Engineer: How does a helical binder cover a β-sheet face where exposed hydrophobic side chains lie among charged ones? It has to shield the first kind from water without stranding the second. Our target is the large ribosomal subunit protein uL6 alpha-beta domain-containing protein from Spermatophyta.

Target sequence: MEAKFSRFLKLAGVGFKARSEHEGRELFLKLGYSHEVQFTAPPAVRVFCFKPNIICCTGIDKDRVHQFAGAVRSCKPPEVYKGKGVLYIDEIMKRKPGKKQKK

Starting minibinder, 73 residues: PSSWEYRAMFRVLRRTLRRFIRMARRAVRRAGGEDRRELEELLRMFEDVFNNLGEYRRYEERKGAAERARAHQ

Analyst: Every structure and outcome here is a computed prediction, and none is measured. The binder lays two helices across the sheet. Each mutant is compared with the reference, the best design so far, which is initially the starting sequence.

Engineer: What does L39Q/L42D do in the binder's second helix?

Analyst: It underperforms in silico. Binder Leu42 rests against target Ile89, Ile92 and Met93, while aspartate keeps only Ile92. Gln39 also loses the leucine's faint contact with target Ile92. A carboxylate probably suits this hydrophobic patch poorly, though either mutation could contribute.

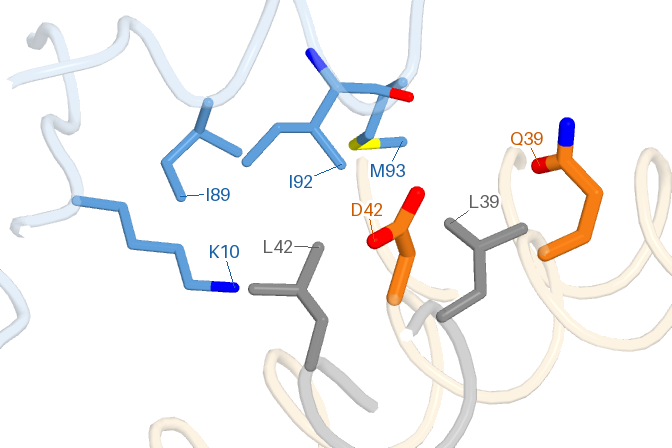
L39Q/L42D near target Ile89, Ile92 and Met93, with old side chains gray, new ones orange and target residues blue. Only one of the repeated predictions is pictured each time, with dashes for its possible hydrogen bonds; the discussion ignores those that don't recur across predictions.

Engineer: And L17Q, in the first helix?

Analyst: This mutant underperforms by a wide margin. Binder Leu17 lies against target Phe8, and with glutamine the binder cannot be placed reliably. A polar amide is presumably a poor replacement for hydrocarbon beside that ring.

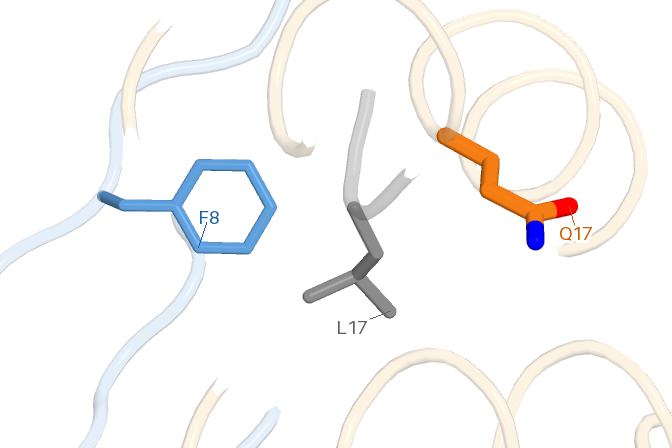
L17Q beside target Phe8.

Engineer: How about V12I/E38D?

Analyst: It comes out level with the reference. Binder Val12 grazes target Ala3, and the larger isoleucine meets target Lys4. Neither acid at binder position 38 has a lasting partner. Both mutations preserve the local chemistry, and neither is kept.

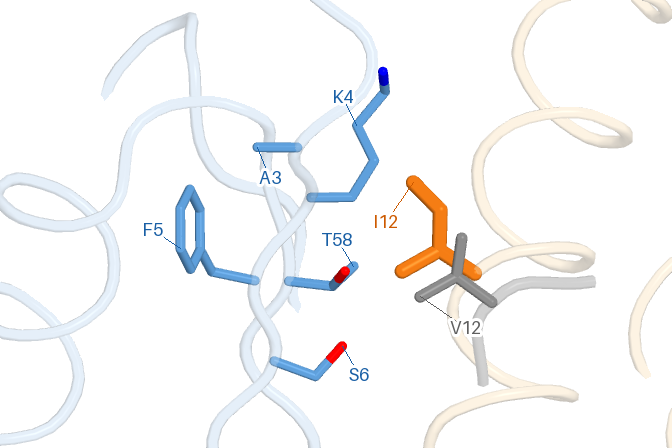
V12I near target Ala3, Lys4 and Phe5.

Engineer: What happens with D35Y/Y56D?

Analyst: The pair underperforms in silico, and its placement is uncertain. Binder Asp35 only brushes target Pro97, but binder Tyr56 covers target Phe48, Cys49 and Phe50 and hydrogen-bonds to the Cys49 backbone. Trading that ring for a small acid is the likelier cause, although it isn't isolated.

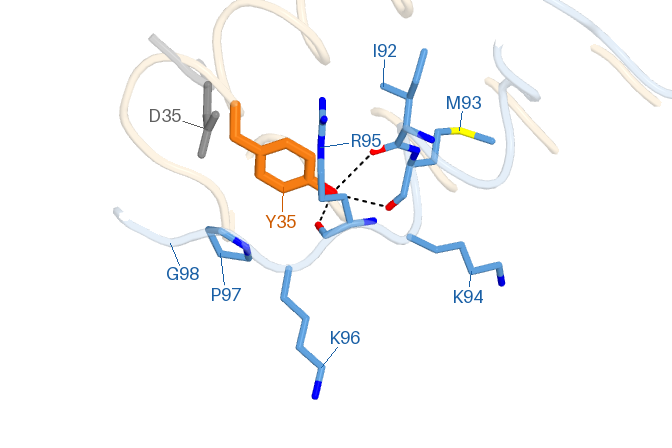
D35Y beside the target stretch from Ile92 to Gly98.

Engineer: Where does R30K/D35E land?

Analyst: About even, so the starting design stays. The longer Glu35 forms a salt bridge with target Arg95, while binder position 30 has no steady partner either way. Water may screen the new charge pair enough to limit its value.

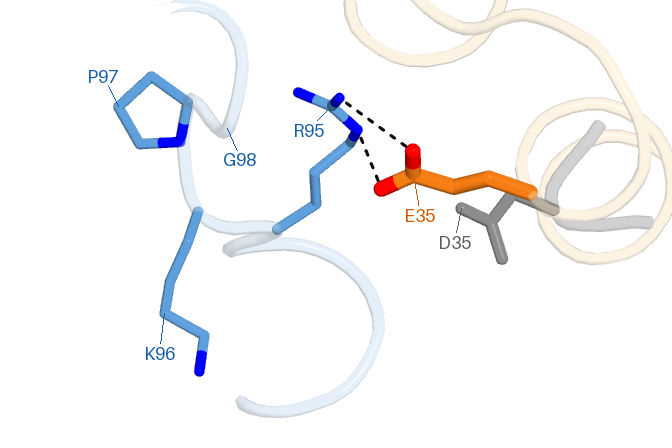
D35E near target Arg95 and Pro97.

Engineer: What about E60Y, in the second helix?

Analyst: It outperforms in silico and becomes the reference. Binder Glu60 already touches target Phe48; tyrosine keeps that contact and adds a hydrogen bond to the target Cys49 backbone. An aromatic ring plausibly suits this neighborhood better than an acid. Nearby, binder Tyr56 gains a hydrogen bond to the target Lys51 backbone, while binder Lys63 loses one to target Ser20.

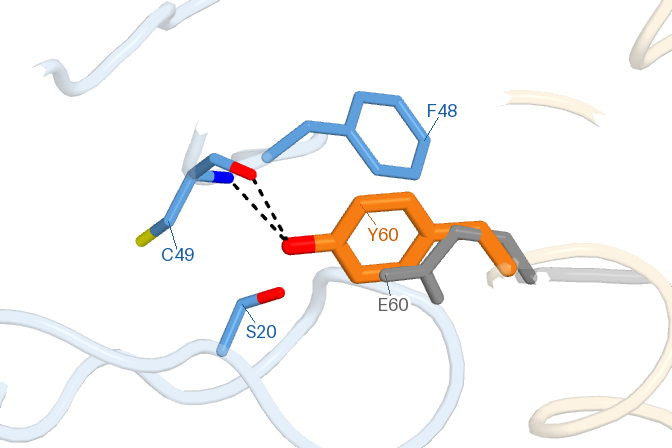
E60Y with target Ser20, Phe48 and Cys49.

Engineer: How does L13I/V49I compare?

Analyst: This mutant outperforms the reference, and both mutations carry forward with E60Y. In the first helix, Ile13 retains target Phe50 and Cys56 and exchanges Phe8 for Thr58. In the second, Ile49 retains target Phe50 and Lys51 and also reaches Ile54. Altered branching and an extra carbon may fit the sheet more closely, but their shares can't be separated.

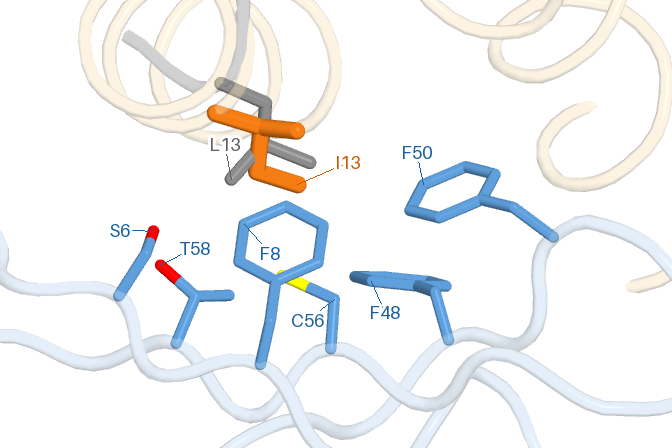
L13I among target Phe8, Phe50, Cys56 and Thr58.

Engineer: And L17Y/I49Y?

Analyst: It underperforms heavily in silico, with no dependable arrangement of the complex. In the reference, binder Leu17 meets target Phe8, and binder Ile49 meets target Phe50, Lys51 and Ile54. One or both sites may lack room for a bulky ring with a polar tip.

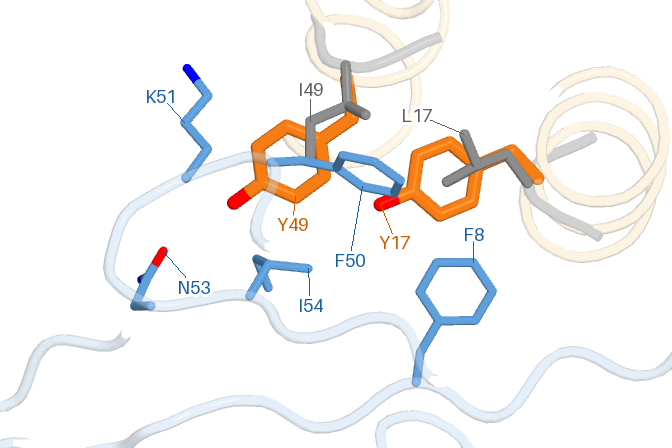
L17Y/I49Y near target Phe8, Phe50, Lys51 and Ile54.

Engineer: What comes of L53F/A65S?

Analyst: Essentially no change, and the reference stands. Leucine and phenylalanine at binder position 53 both lean on target Phe50, so this site seems to accept either hydrophobic shape. Binder position 65 makes no lasting contact as alanine or serine.

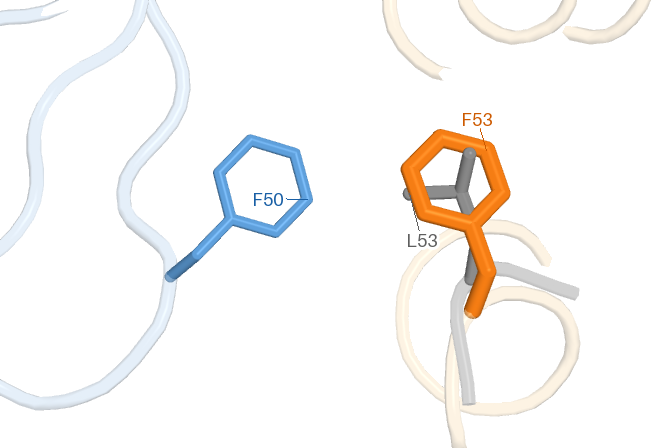
L53F beside target Phe50.

Engineer: How does P1R/V12Y fare?

Analyst: It ties with the reference and isn't kept. Binder Val12 now contacts target Lys4 and Phe5; tyrosine adds Ala3 and a hydrogen bond to the Lys4 backbone. At the binder's tip, Arg1 gives up proline's contact with target Glu23. The effects could cancel, or both could be small.

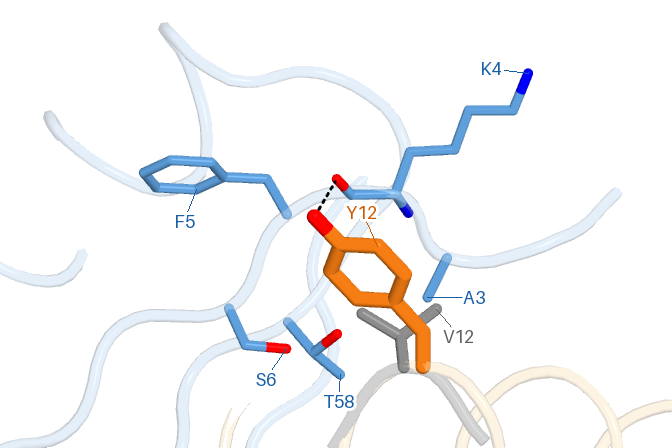
V12Y alongside target Ala3, Lys4 and Phe5.

Engineer: What does F10L do?

Analyst: That mutation underperforms in silico. From the first helix, binder Phe10 nestles against target Phe48 and Phe50, while leucine holds neither steadily. Being hydrophobic is apparently insufficient here; the ring's reach and flat face seem to matter.

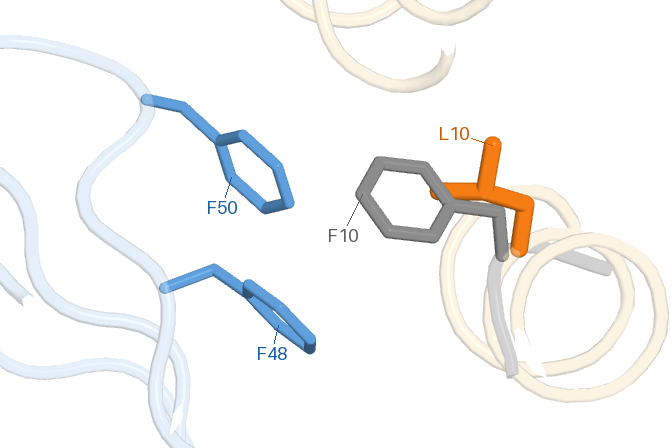
F10L facing target Phe48 and Phe50.

Engineer: And T16S/D35W?

Analyst: It matches the reference without replacing it. Binder Thr16 sits against target Ser6 and Phe8, which serine, a methyl group smaller, only skims. Trp35 replaces aspartate's salt bridge to target Arg95 with packing against Arg95 and Pro97. Together, these exchanges bring no clear advantage.

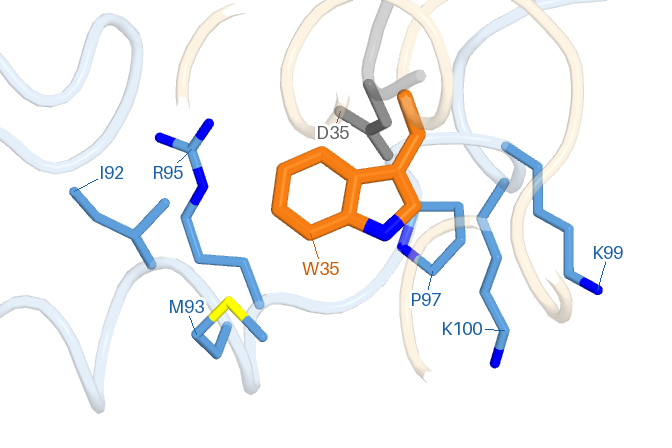
D35W near target Arg95 and Pro97.

Engineer: What about K63N/R68K, near the end of the second helix?

Analyst: The mutant underperforms by a large margin. Binder Lys63 and Arg68 form salt bridges with Glu21 and Glu23 of the target, respectively. The short, neutral Asn63 loses its partner, and Lys68, though still positive, hardly reaches Glu23. This acidic edge probably calls for both charge and reach.

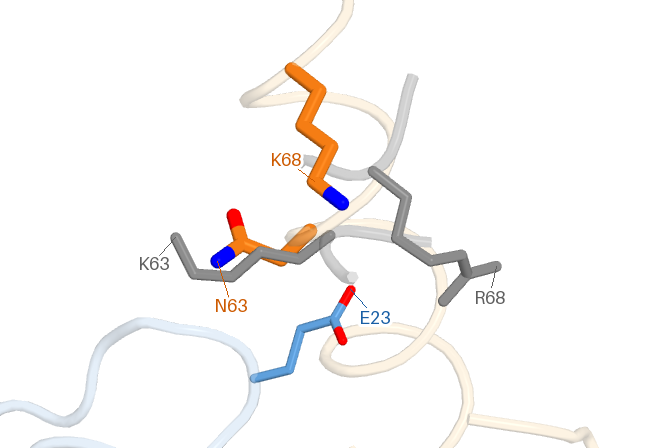
K63N/R68K near target Glu23, with the old binder laid onto the new pose.

Engineer: How does I13P turn out?

Analyst: It underperforms severely in silico, leaving no trustworthy binding pose. Binder Ile13 contacts target Phe50, Cys56 and Thr58. Proline lacks the backbone amide hydrogen that a helix uses, so it likely distorts the first helix as well as removing that packing.

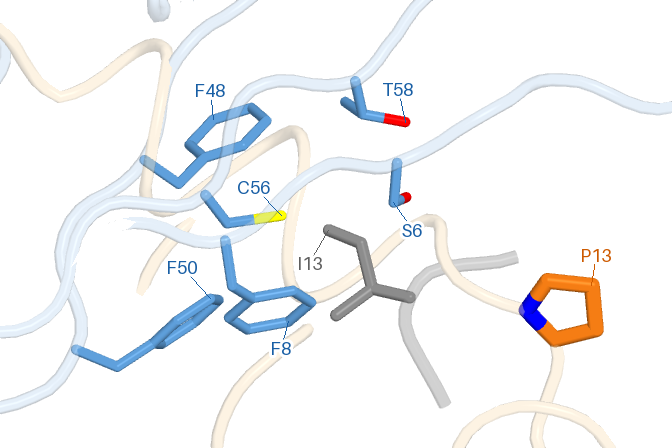
I13P laid onto the earlier design's pose, near target Phe50, Cys56 and Thr58.

Engineer: What happens with L39Y/K63Y?

Analyst: This pair underperforms. Where binder Leu39 grazes target Ile92, tyrosine lies against Ile92 and Met93 and hydrogen-bonds to the Ile92 backbone. Binder Tyr63, however, loses the salt bridge to target Glu21. Both mutants lacking Lys63 fall behind, which suggests that its charge matters, though neither changes it alone.

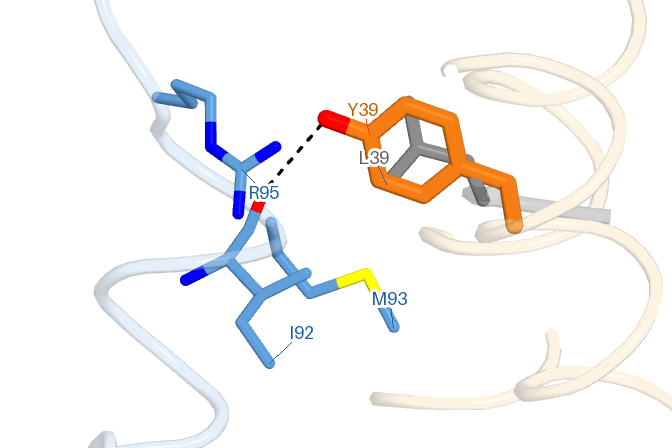
L39Y beside target Ile92, Met93 and Arg95.

Engineer: And D35E by itself?

Analyst: It makes no appreciable difference and isn't retained. In this reference, binder Asp35 pairs with target Arg95, whereas glutamate has no steady partner. The same mutation gains that bridge in R30K/D35E, also without effect, so the pairing appears dispensable.

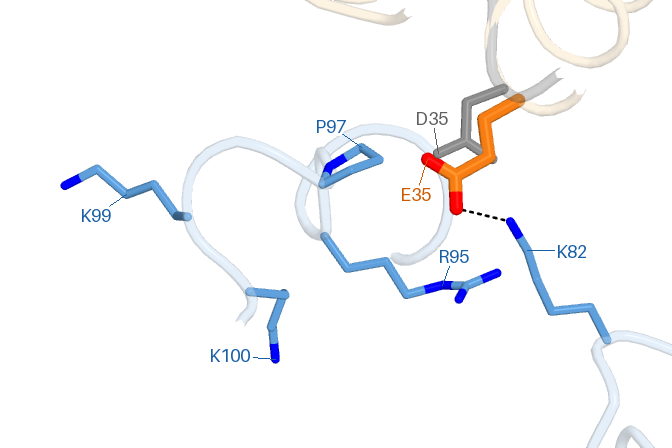
D35E with target Arg95, Pro97 and Lys99.

Engineer: Where does Y60F/R68W stand?

Analyst: On a par with the reference, which stays. Binder Phe60 loses tyrosine's backbone hydrogen bond but contacts target Phe48, Cys49 and Phe50, suggesting that the ring matters more than the hydroxyl. Trp68 loses the salt bridge to target Glu23. That tolerance points toward Lys63 as the larger loss in K63N/R68K, unless Phe60 compensates here.

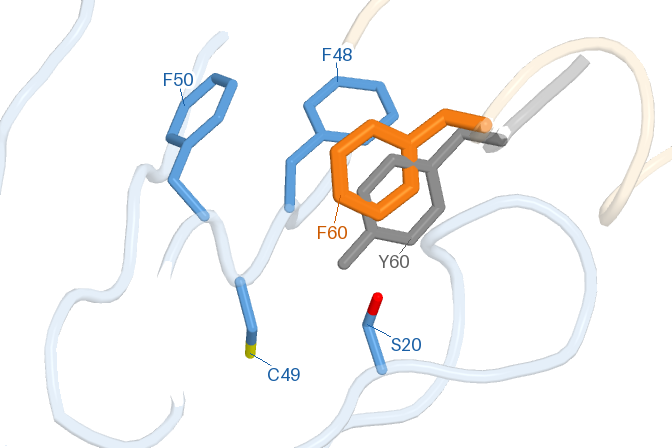
Y60F near target Phe48, Cys49 and Phe50.

Engineer: How about E5M/F20L, both in the first helix?

Analyst: It outperforms in silico, and both mutations enter the reference. Binder Glu5 has no steady partner, and methionine just brushes target Met1. Leu20 keeps phenylalanine's contacts with target Phe8 and Ile89 but drops Asp90, while binder Ile13 gains target Phe8. The smaller side chain may let the helix settle, but the contacts don't clearly explain the gain or assign it to either mutation.

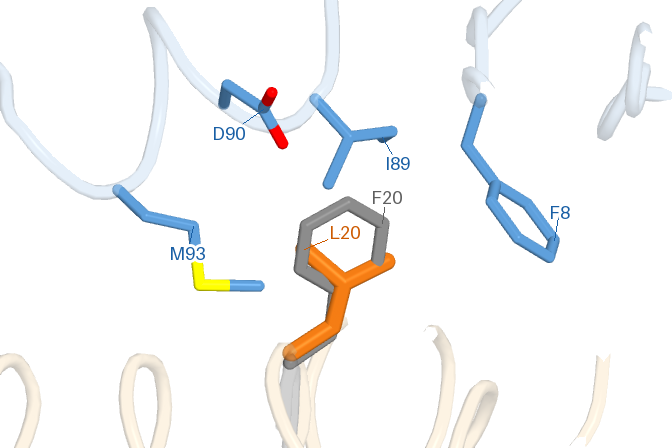
F20L among target Phe8, Ile89, Asp90 and Met93.

Engineer: What does M5I/M45D do?

Analyst: The result is about even, so neither is kept. Binder Ile5 loses the faint contact with target Met1. Binder Met45 touches target Lys51 and Ile54, and aspartate retains only Ile54. Nearby target lysines might make an acid tolerable, although no salt bridge appears.

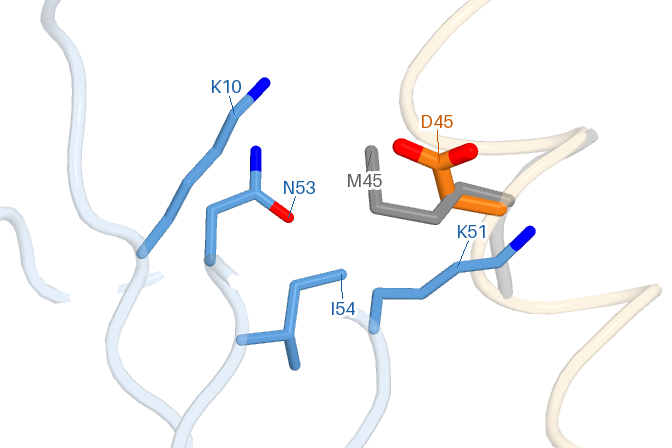
M45D near target Lys10, Lys51 and Ile54.

Engineer: Which design is best overall?

Analyst: The one carrying E5M/L13I/F20L/V49I/E60Y, which far outperforms the starting design in silico and has a confidently predicted interface.

Its sequence: PSSWMYRAMFRVIRRTLRRLIRMARRAVRRAGGEDRRELEELLRMFEDIFNNLGEYRRYYERKGAAERARAHQ

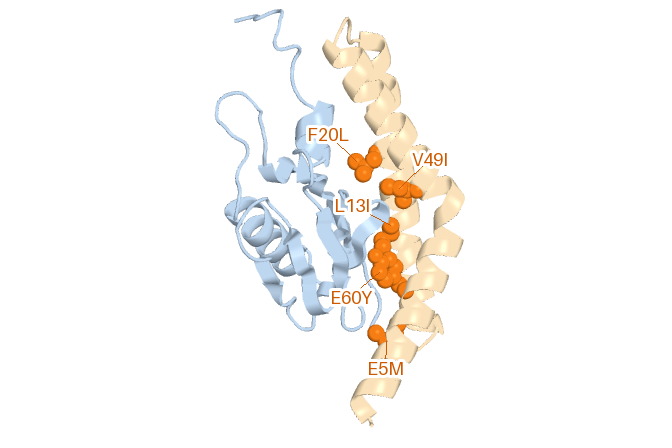
The whole final complex, with the target pale blue, the binder pale orange and the side chains of E5M/L13I/F20L/V49I/E60Y as orange spheres.

Engineer: So what does this target want from a binder?

Analyst: The predictions favor aromatic rings at binder positions 10, 56 and 60, around target Phe48 and Phe50. Single mutations support this at 10 and 60, while the evidence at 56 comes from a pair. Across the sheet, they favor compact aliphatic side chains: binder Ile13 and Ile49 by target Phe50, Leu17 and Leu20 by target Phe8, and probably Leu42 by target Ile92. At the acidic edge, they appear to favor a long, positive side chain at binder position 63, facing target Glu21.

Binder positions 12, 35, 45 and 53 look more permissive, and extra contacts alone don't ensure stronger predicted binding. The predictions argue against leucine at binder position 10, proline at 13 and glutamine at 17. With less certainty about the individual mutations, they also disfavor acids at 42 and 56, tyrosines at 17 and 49, and removing the positive charge at 63.